Changing a minibinder against an oxidoreductase, round by round

The target was an oxidoreductase FAD/NAD(P)-binding domain-containing protein from Actinomycetes.

Target sequence: MADELPSGAEVEVRGPLGNWFVWRSEQTEPVLLVAGGSGFVPLAAMIRAHREAASRSPFHLLYSVRTPDDVWYRDHLADGDSCLDVRIVYTRQAPPGSTRAPGRLTPDDLDASAAGLQPNSPIYVCGPTGFVESAGDLLLDLGRDPATIRTERFG

Starting binder: QIWEVRIKESDVVVGLIPDAEGNRVTVYVLADDMDVYEVDITSDSVKSIDITVDGFKLKFTFSPDLENGFALVKLAVNGKDAMVEPIRLLLNQ

A model of the two together, with the target as the first chain:
Amino acid sequence: MADELPSGAEVEVRGPLGNWFVWRSEQTEPVLLVAGGSGFVPLAAMIRAHREAASRSPFHLLYSVRTPDDVWYRDHLADGDSCLDVRIVYTRQAPPGSTRAPGRLTPDDLDASAAGLQPNSPIYVCGPTGFVESAGDLLLDLGRDPATIRTERFG
Amino acid sequence: QIWEVRIKESDVVVGLIPDAEGNRVTVYVLADDMDVYEVDITSDSVKSIDITVDGFKLKFTFSPDLENGFALVKLAVNGKDAMVEPIRLLLNQ
């Protein structure tokens, strides 16, 4: 049988990451999760832990992707979880009928997703370095306490 | 504790994330979609999962050492060991 798999693939390993990037079910504050691209993975793990614990703390996910085809975990994000609010924004191409122009995260995007937070609400930001730096700067410009903002590079 | 494994010269990224109790490792495989695999590590038995993604055959092997609180993780890509050293996953983090 002819096998067309790539020969001798090498890998890059990064870790351990996220020692400070932890949500625990004892936390009751509303939480903001800000995902860029593959940075969704550690935040998906938090969403799964939240569901497994049957936590009632409000989770807000702001999920930035290039196009609708790049949305991962779509069915699980849409499955009627009353404690999870999801906003997906698109940087390259939005779905037909969208009122938000495609582009990087804006102060308005973050302000909208942060509307239900408390001053001590944790904010977890995860994605490529440029995404994390930009989102972090925007959150600081909006007046969020730096001590509540936790970042991790993934992707 | 989060570990990231990237298959070089590809869009394939893998996340390895143990649960809080250290009884399970969730493996997130990203390509066109995100596939999720759960591996129970509640005994010292060696566990493996086989994943086909974007033409790569990935074999993750988990070797728990529960007495010492960790599991070793190896990856083979297309039948060849891909890691210089195994990942040491700390359990009960």

All structures and binding outcomes here were predicted by computer, not measured.

The first round changed binder isoleucine 2 to phenylalanine, methionine 34 to glutamate and alanine 82 to valine. This design ranked far worse, so the start remained the current lead. No reliable complex emerged, leaving the new contacts unknown. Met34 had rested against the target's Phe40, Trp72 and Tyr73, an aromatic patch probably ill suited to a charge, but any of the changes could have been responsible.

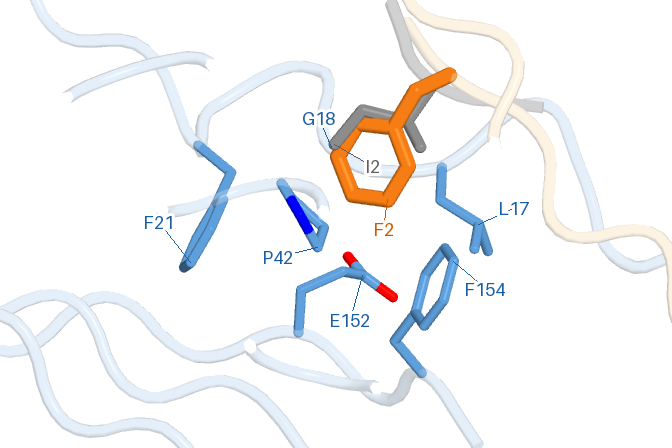
Isoleucine 2 to phenylalanine, with the old side chain gray, the new one orange and target residues, including Leu17, Pro42 and Phe154, blue. Here and below, any dashes link polar atoms that lie close in one sampled model; the text counts only contacts that most of the models share.

Round two changed glycine 15 to phenylalanine and alanine 31 to glycine. The pair came out ahead in the prediction and was kept. On the binder's second strand, Gly15 had only grazed target Val41 and Phe154, whereas the new ring packed against both, plus Ser38 and Pro42. Binder position 31 lost a backbone hydrogen bond to target Trp72. Filling a largely hydrophobic gap was the likelier benefit, though neither change was tested alone.

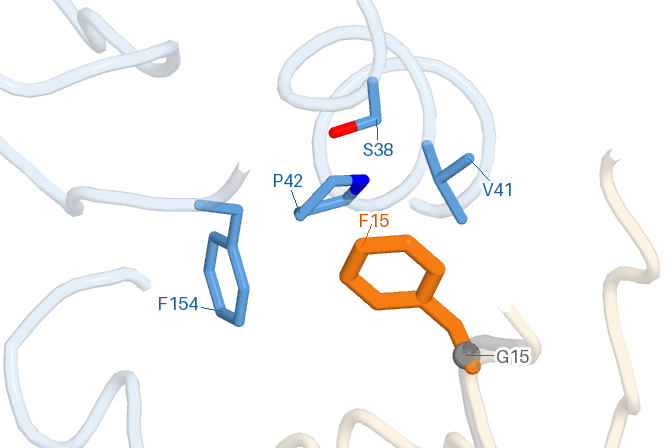
Glycine 15 to phenylalanine, with target Ser38, Val41, Pro42 and Phe154.

Next came isoleucine 7 to valine, valine 46 to proline and aspartate 54 to leucine. The calculation favored this design, which became the current lead. Binder position 7 still only brushed target Glu10 and Val11, and loop positions 46 and 54 made no lasting contact, so their contacts did not explain the gain. Elsewhere, binder Asp33 acquired a hydrogen bond to the backbone of target Tyr73.

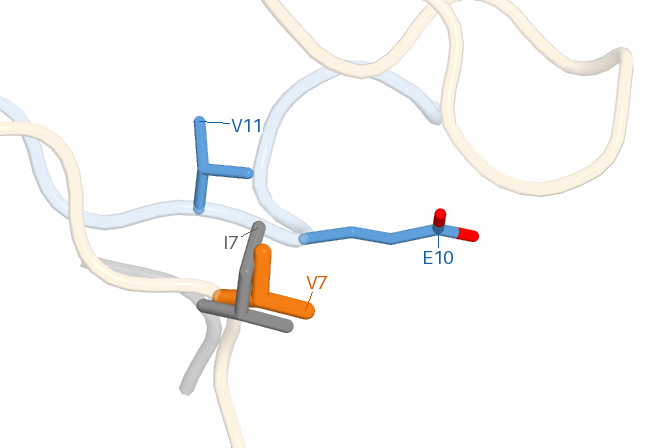
Isoleucine 7 to valine, with target Glu10 and Val11.

In round four, aspartate 33 to leucine was predicted to be deleterious and was dropped. Leucine's side chain cannot form hydrogen bonds, so this binder loop traded its link to the backbone of target Tyr73 for a glancing contact with Trp72, apparently a poor exchange.

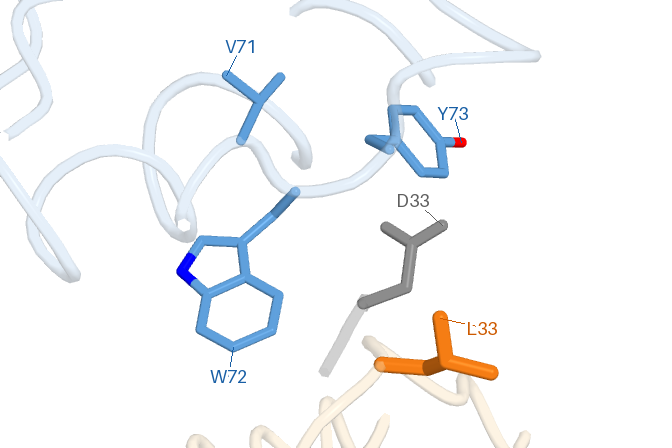
Aspartate 33 to leucine, with target Val71, Trp72 and Tyr73.

Round five combined glutamate 4 to arginine with tyrosine 28 to serine, and came out far behind the current lead. Binder position 4 kept its backbone hydrogen bond with target Arg14, but their salt bridge gave way to neighboring positive charges. Binder Tyr28 had covered Val41, Ala45 and Arg48 on a target helix and hydrogen bonded to Arg48; serine scarcely reached Val41. Both repulsion and lost packing plausibly contributed.

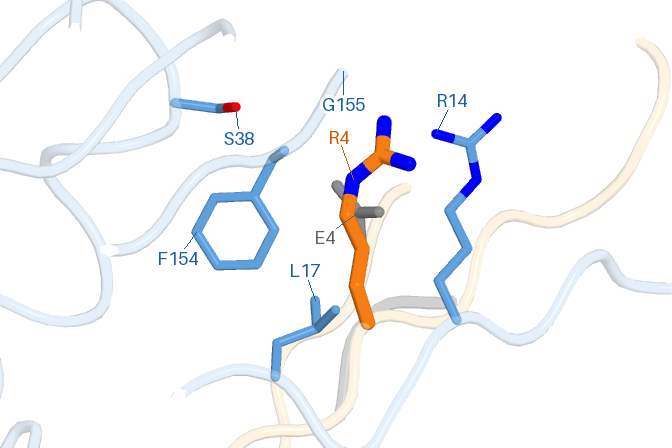
Glutamate 4 to arginine, with target residues including Arg14 and Phe154.

Round six changed only glutamate 4 to leucine, which ranked worse and was set aside. Leucine preserved the backbone bond to target Arg14 and the packing against Phe154, but not the salt bridge, suggesting that the negative charge mattered. Binder Asp33 also lost its bond to target Tyr73.

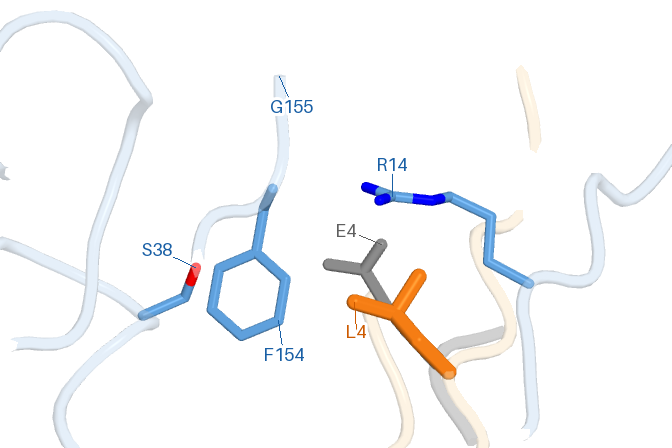
Glutamate 4 to leucine, with target residues including Arg14 and Phe154.

Valine 36 to isoleucine, in round seven, was predicted to be neutral, and the current lead stood. The larger side chain, on the binder's fourth strand, settled against target Arg48 and Tyr73, which valine had hardly reached, and binder Ile17 gained contact with target Ala45. However, binder Asp33 lost its bond to target Tyr73, perhaps cancelling the added packing.

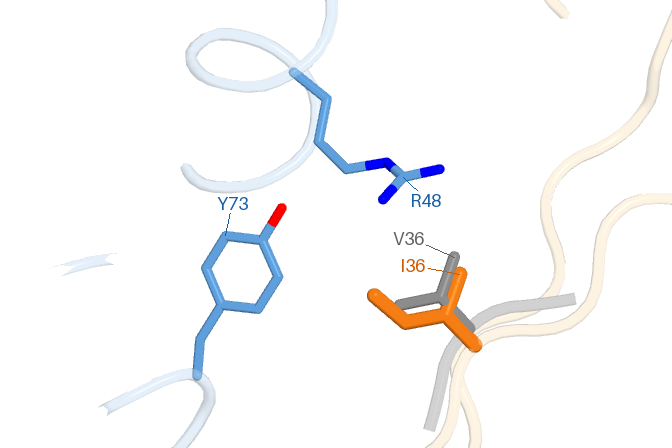
Valine 36 to isoleucine, with target Arg48 and Tyr73.

Round eight tried aspartate 33 to phenylalanine, which the calculation disfavored. Like leucine, the ring gave up the hydrogen bond to target Tyr73 and only skimmed Trp72, although binder Asn78 gained contact with target Pro6. Both replacements suggested that a polar bond was worth more here than hydrophobic bulk.

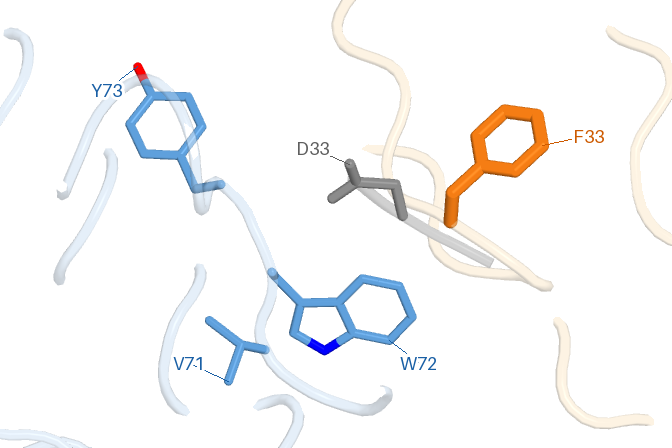
Aspartate 33 to phenylalanine, with target Val71, Trp72 and Tyr73.

Glutamine 1 to leucine and arginine 24 to glutamate followed in round nine, and together ranked worse than the current lead. Binder Leu1 kept contact with target Pro16 and added Asn19. On the binder's third strand, reversing the charge at position 24 removed a salt bridge to target Glu52 and left no stable contact. That loss was a plausible cause, though it was not isolated.

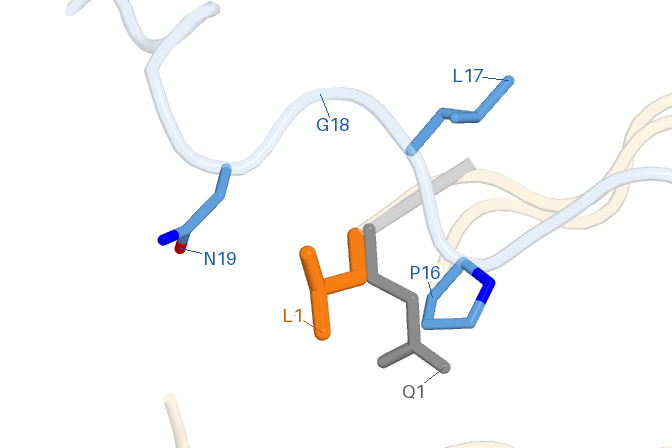
Glutamine 1 to leucine, with target Pro16, Leu17, Gly18 and Asn19.

Round ten changed lysine 8 to tyrosine and leucine 30 to phenylalanine, a pair predicted to be strongly deleterious. Binder Lys8 had lain along target Ala9 through Glu12; tyrosine retained only the packing and backbone bond with Glu10. Binder Phe30 still met target Val41 and Trp72 but lost Ser38. Binder Tyr28 also lost its packing against target Val41 and Arg48, hinting that the larger ring at position 30 crowded its neighbor.

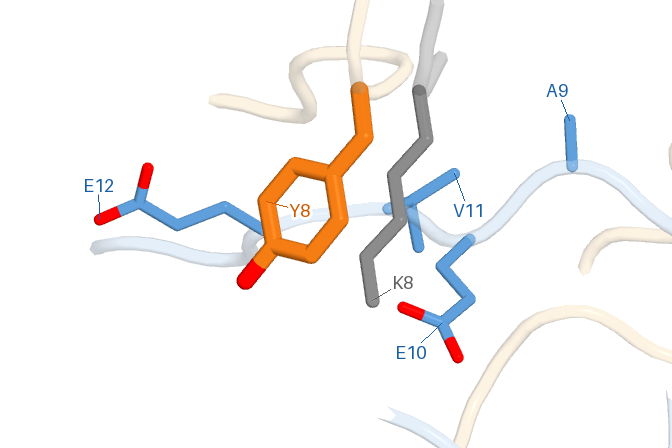
Lysine 8 to tyrosine, with target Ala9, Glu10, Val11 and Glu12.

In round eleven, aspartate 81 to phenylalanine came out behind in the prediction. Neither residue at this binder loop position engaged the target consistently. Other contacts shifted both ways, with binder Met83 replacing Ile87 against target Val13, for example, but offered no clear explanation.

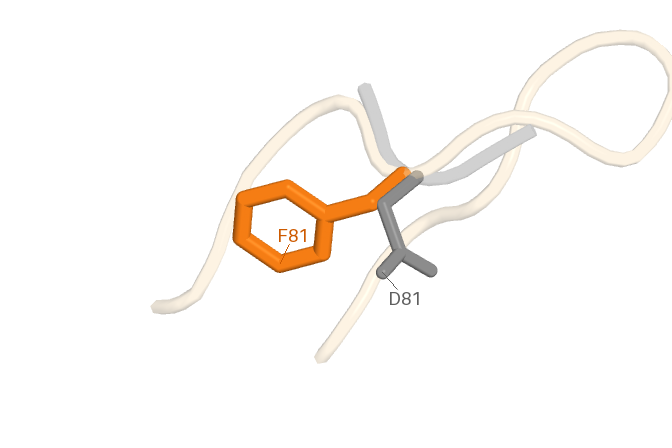
Aspartate 81 to phenylalanine, with no target residue near enough to show.

Round twelve brought glutamate 4 to aspartate, valine 36 to isoleucine and leucine 75 to phenylalanine. The combination ranked far worse. The binder's shorter Asp4 kept the salt bridge to target Arg14 but no longer reached Phe154. Ile36 packed as in round seven, and binder Phe75 leaned on target Val11 and Val13. Meanwhile, binder Leu30, Asp33 and Met34 lost contacts with target Ser38, Tyr73 and Phe40, respectively. Since Ile36 alone had been neutral, suspicion fell on the other changes or their combination.

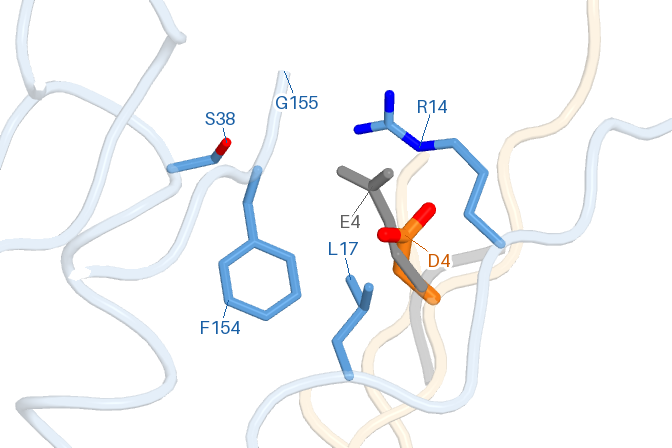
Glutamate 4 to aspartate, with target residues including Arg14 and Phe154.

Round thirteen, isoleucine 17 to leucine with isoleucine 87 to leucine, was disfavored by the calculation. Binder position 87 still rested on target Val13, but position 17 lost its light contacts with target Val41 and Pro42, and binder Phe15 also slipped off Pro42. Merely moving a side chain's branch point may have disturbed the fit along this helix.

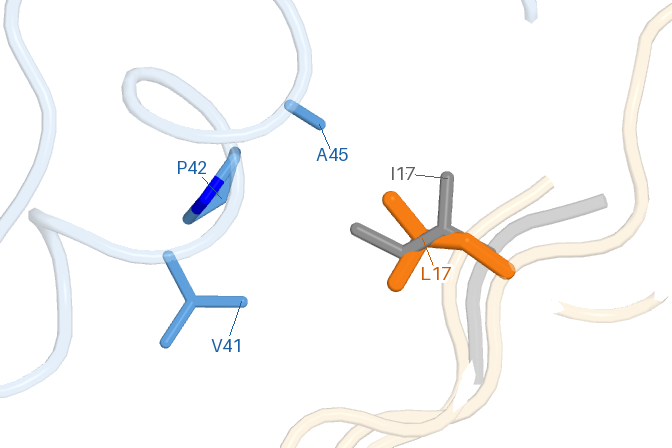
Isoleucine 17 to leucine, with target Val41, Pro42 and Ala45.

Aspartate 32 to phenylalanine, in round fourteen, ranked about level with the current lead and was not adopted. Both side chains only grazed target Trp72. Unlike neighboring binder Asp33, this aspartate had no hydrogen bond to the target to lose, which may explain its tolerance.

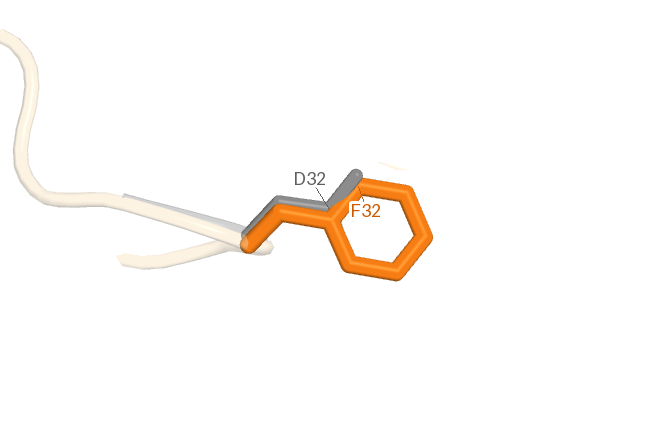
Aspartate 32 to phenylalanine, with no target residue near enough to show.

Round fifteen changed glutamate 4 to histidine, arginine 24 to threonine and leucine 30 to phenylalanine. The calculation strongly disfavored the result. The salt bridges to target Arg14 and Glu52 both disappeared, and binder Phe30 again lost target Ser38. As in round ten, binder Tyr28 shed packing, this time with target Ala45 and Arg48. The repetition supported the crowding idea, although Phe30 was never tried alone.

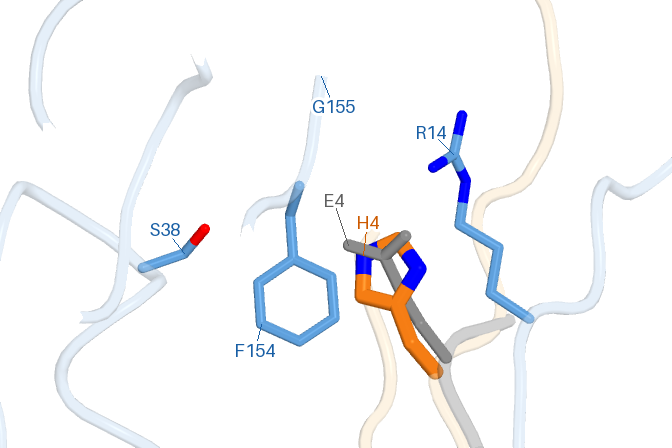
Glutamate 4 to histidine, with target residues including Arg14 and Phe154.

In round sixteen, threonine 26 to aspartate was predicted to be beneficial and joined the current lead. On the binder's third strand, threonine had made only faint contact with target Arg48, whereas aspartate formed a salt bridge with it. Binder Ile17 also gained packing against target Ala45. These gains apparently outweighed two new like-charge approaches, binder Arg24 near target Arg48 and binder Glu38 near target Glu52.

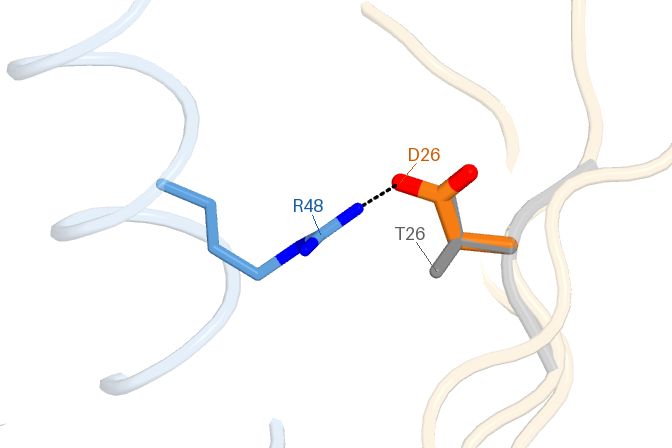
Threonine 26 to aspartate, with target Arg48.

Round seventeen combined tryptophan 3 to glutamate, aspartate 33 to leucine and glutamate 38 to tryptophan. It came out far behind and was discarded. Binder Trp3 had spanned target Val13 through Pro16, and binder Glu38 had formed a salt bridge with target Arg48; neither replacement held a lasting contact. Leu33 again forfeited the bond to target Tyr73. The whole binder shifted and lost backbone bonds to target Arg14 and Leu17, perhaps because several anchors went at once.

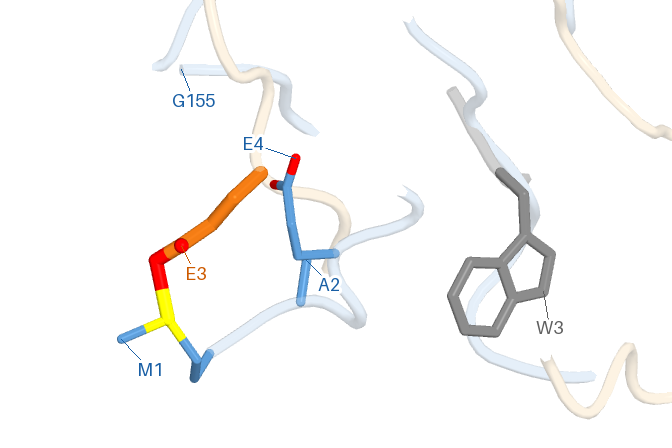
Tryptophan 3 to glutamate, with the old binder laid onto the new pose and target Met1, Ala2, Glu4 and Gly155 drawn.

The best design overall came from round sixteen and ranked far better than the start. It carried isoleucine 7 to valine, glycine 15 to phenylalanine, threonine 26 to aspartate, alanine 31 to glycine, valine 46 to proline and aspartate 54 to leucine.

Final binder: QIWEVRVKESDVVVFLIPDAEGNRVDVYVLGDDMDVYEVDITSDSPKSIDITVLGFKLKFTFSPDLENGFALVKLAVNGKDAMVEPIRLLLNQ

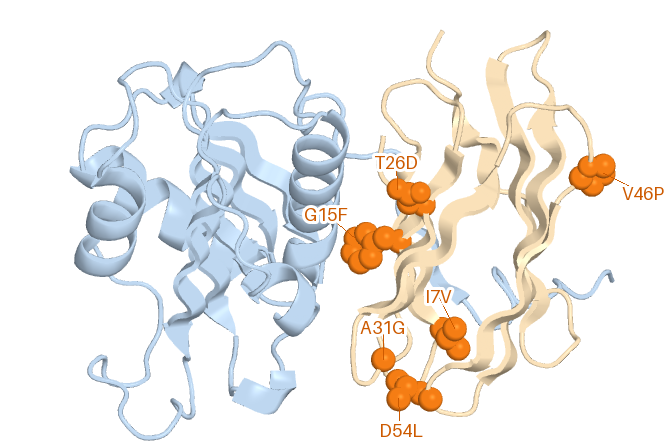
The final complex, with the target pale blue, the binder pale orange and side chains that differ from the start as orange spheres.

Against this target, the predictions favored a binder whose first strand and flanking loops made backbone hydrogen bonds along target Glu10 to Leu17. There, binder Trp3 and Lys8 supplied broad packing, and position 4 did best as glutamate, acidic for target Arg14 and long enough to reach Phe154. The target surface around Val41, Pro42, Ala45 and Trp72 was covered by aromatic or hydrophobic binder residues: Phe15, Ile17, Tyr28, Leu30 and Met34. Support for those residues, and for Trp3 and Lys8, came only from combined changes.

Single changes gave firmer support to binder Asp26, paired with target Arg48, and binder Asp33, bonded to the backbone of target Tyr73. Binder Arg24 and Glu38 completed the charge pairing with target Glu52 and Arg48. The predictions disfavored designs that removed or reversed these charges, put hydrophobic residues at binder positions 4 or 33, stripped the rings from positions 3 or 28, or enlarged position 30. Added bulk looked most useful where it filled a hydrophobic gap without costing a polar bond.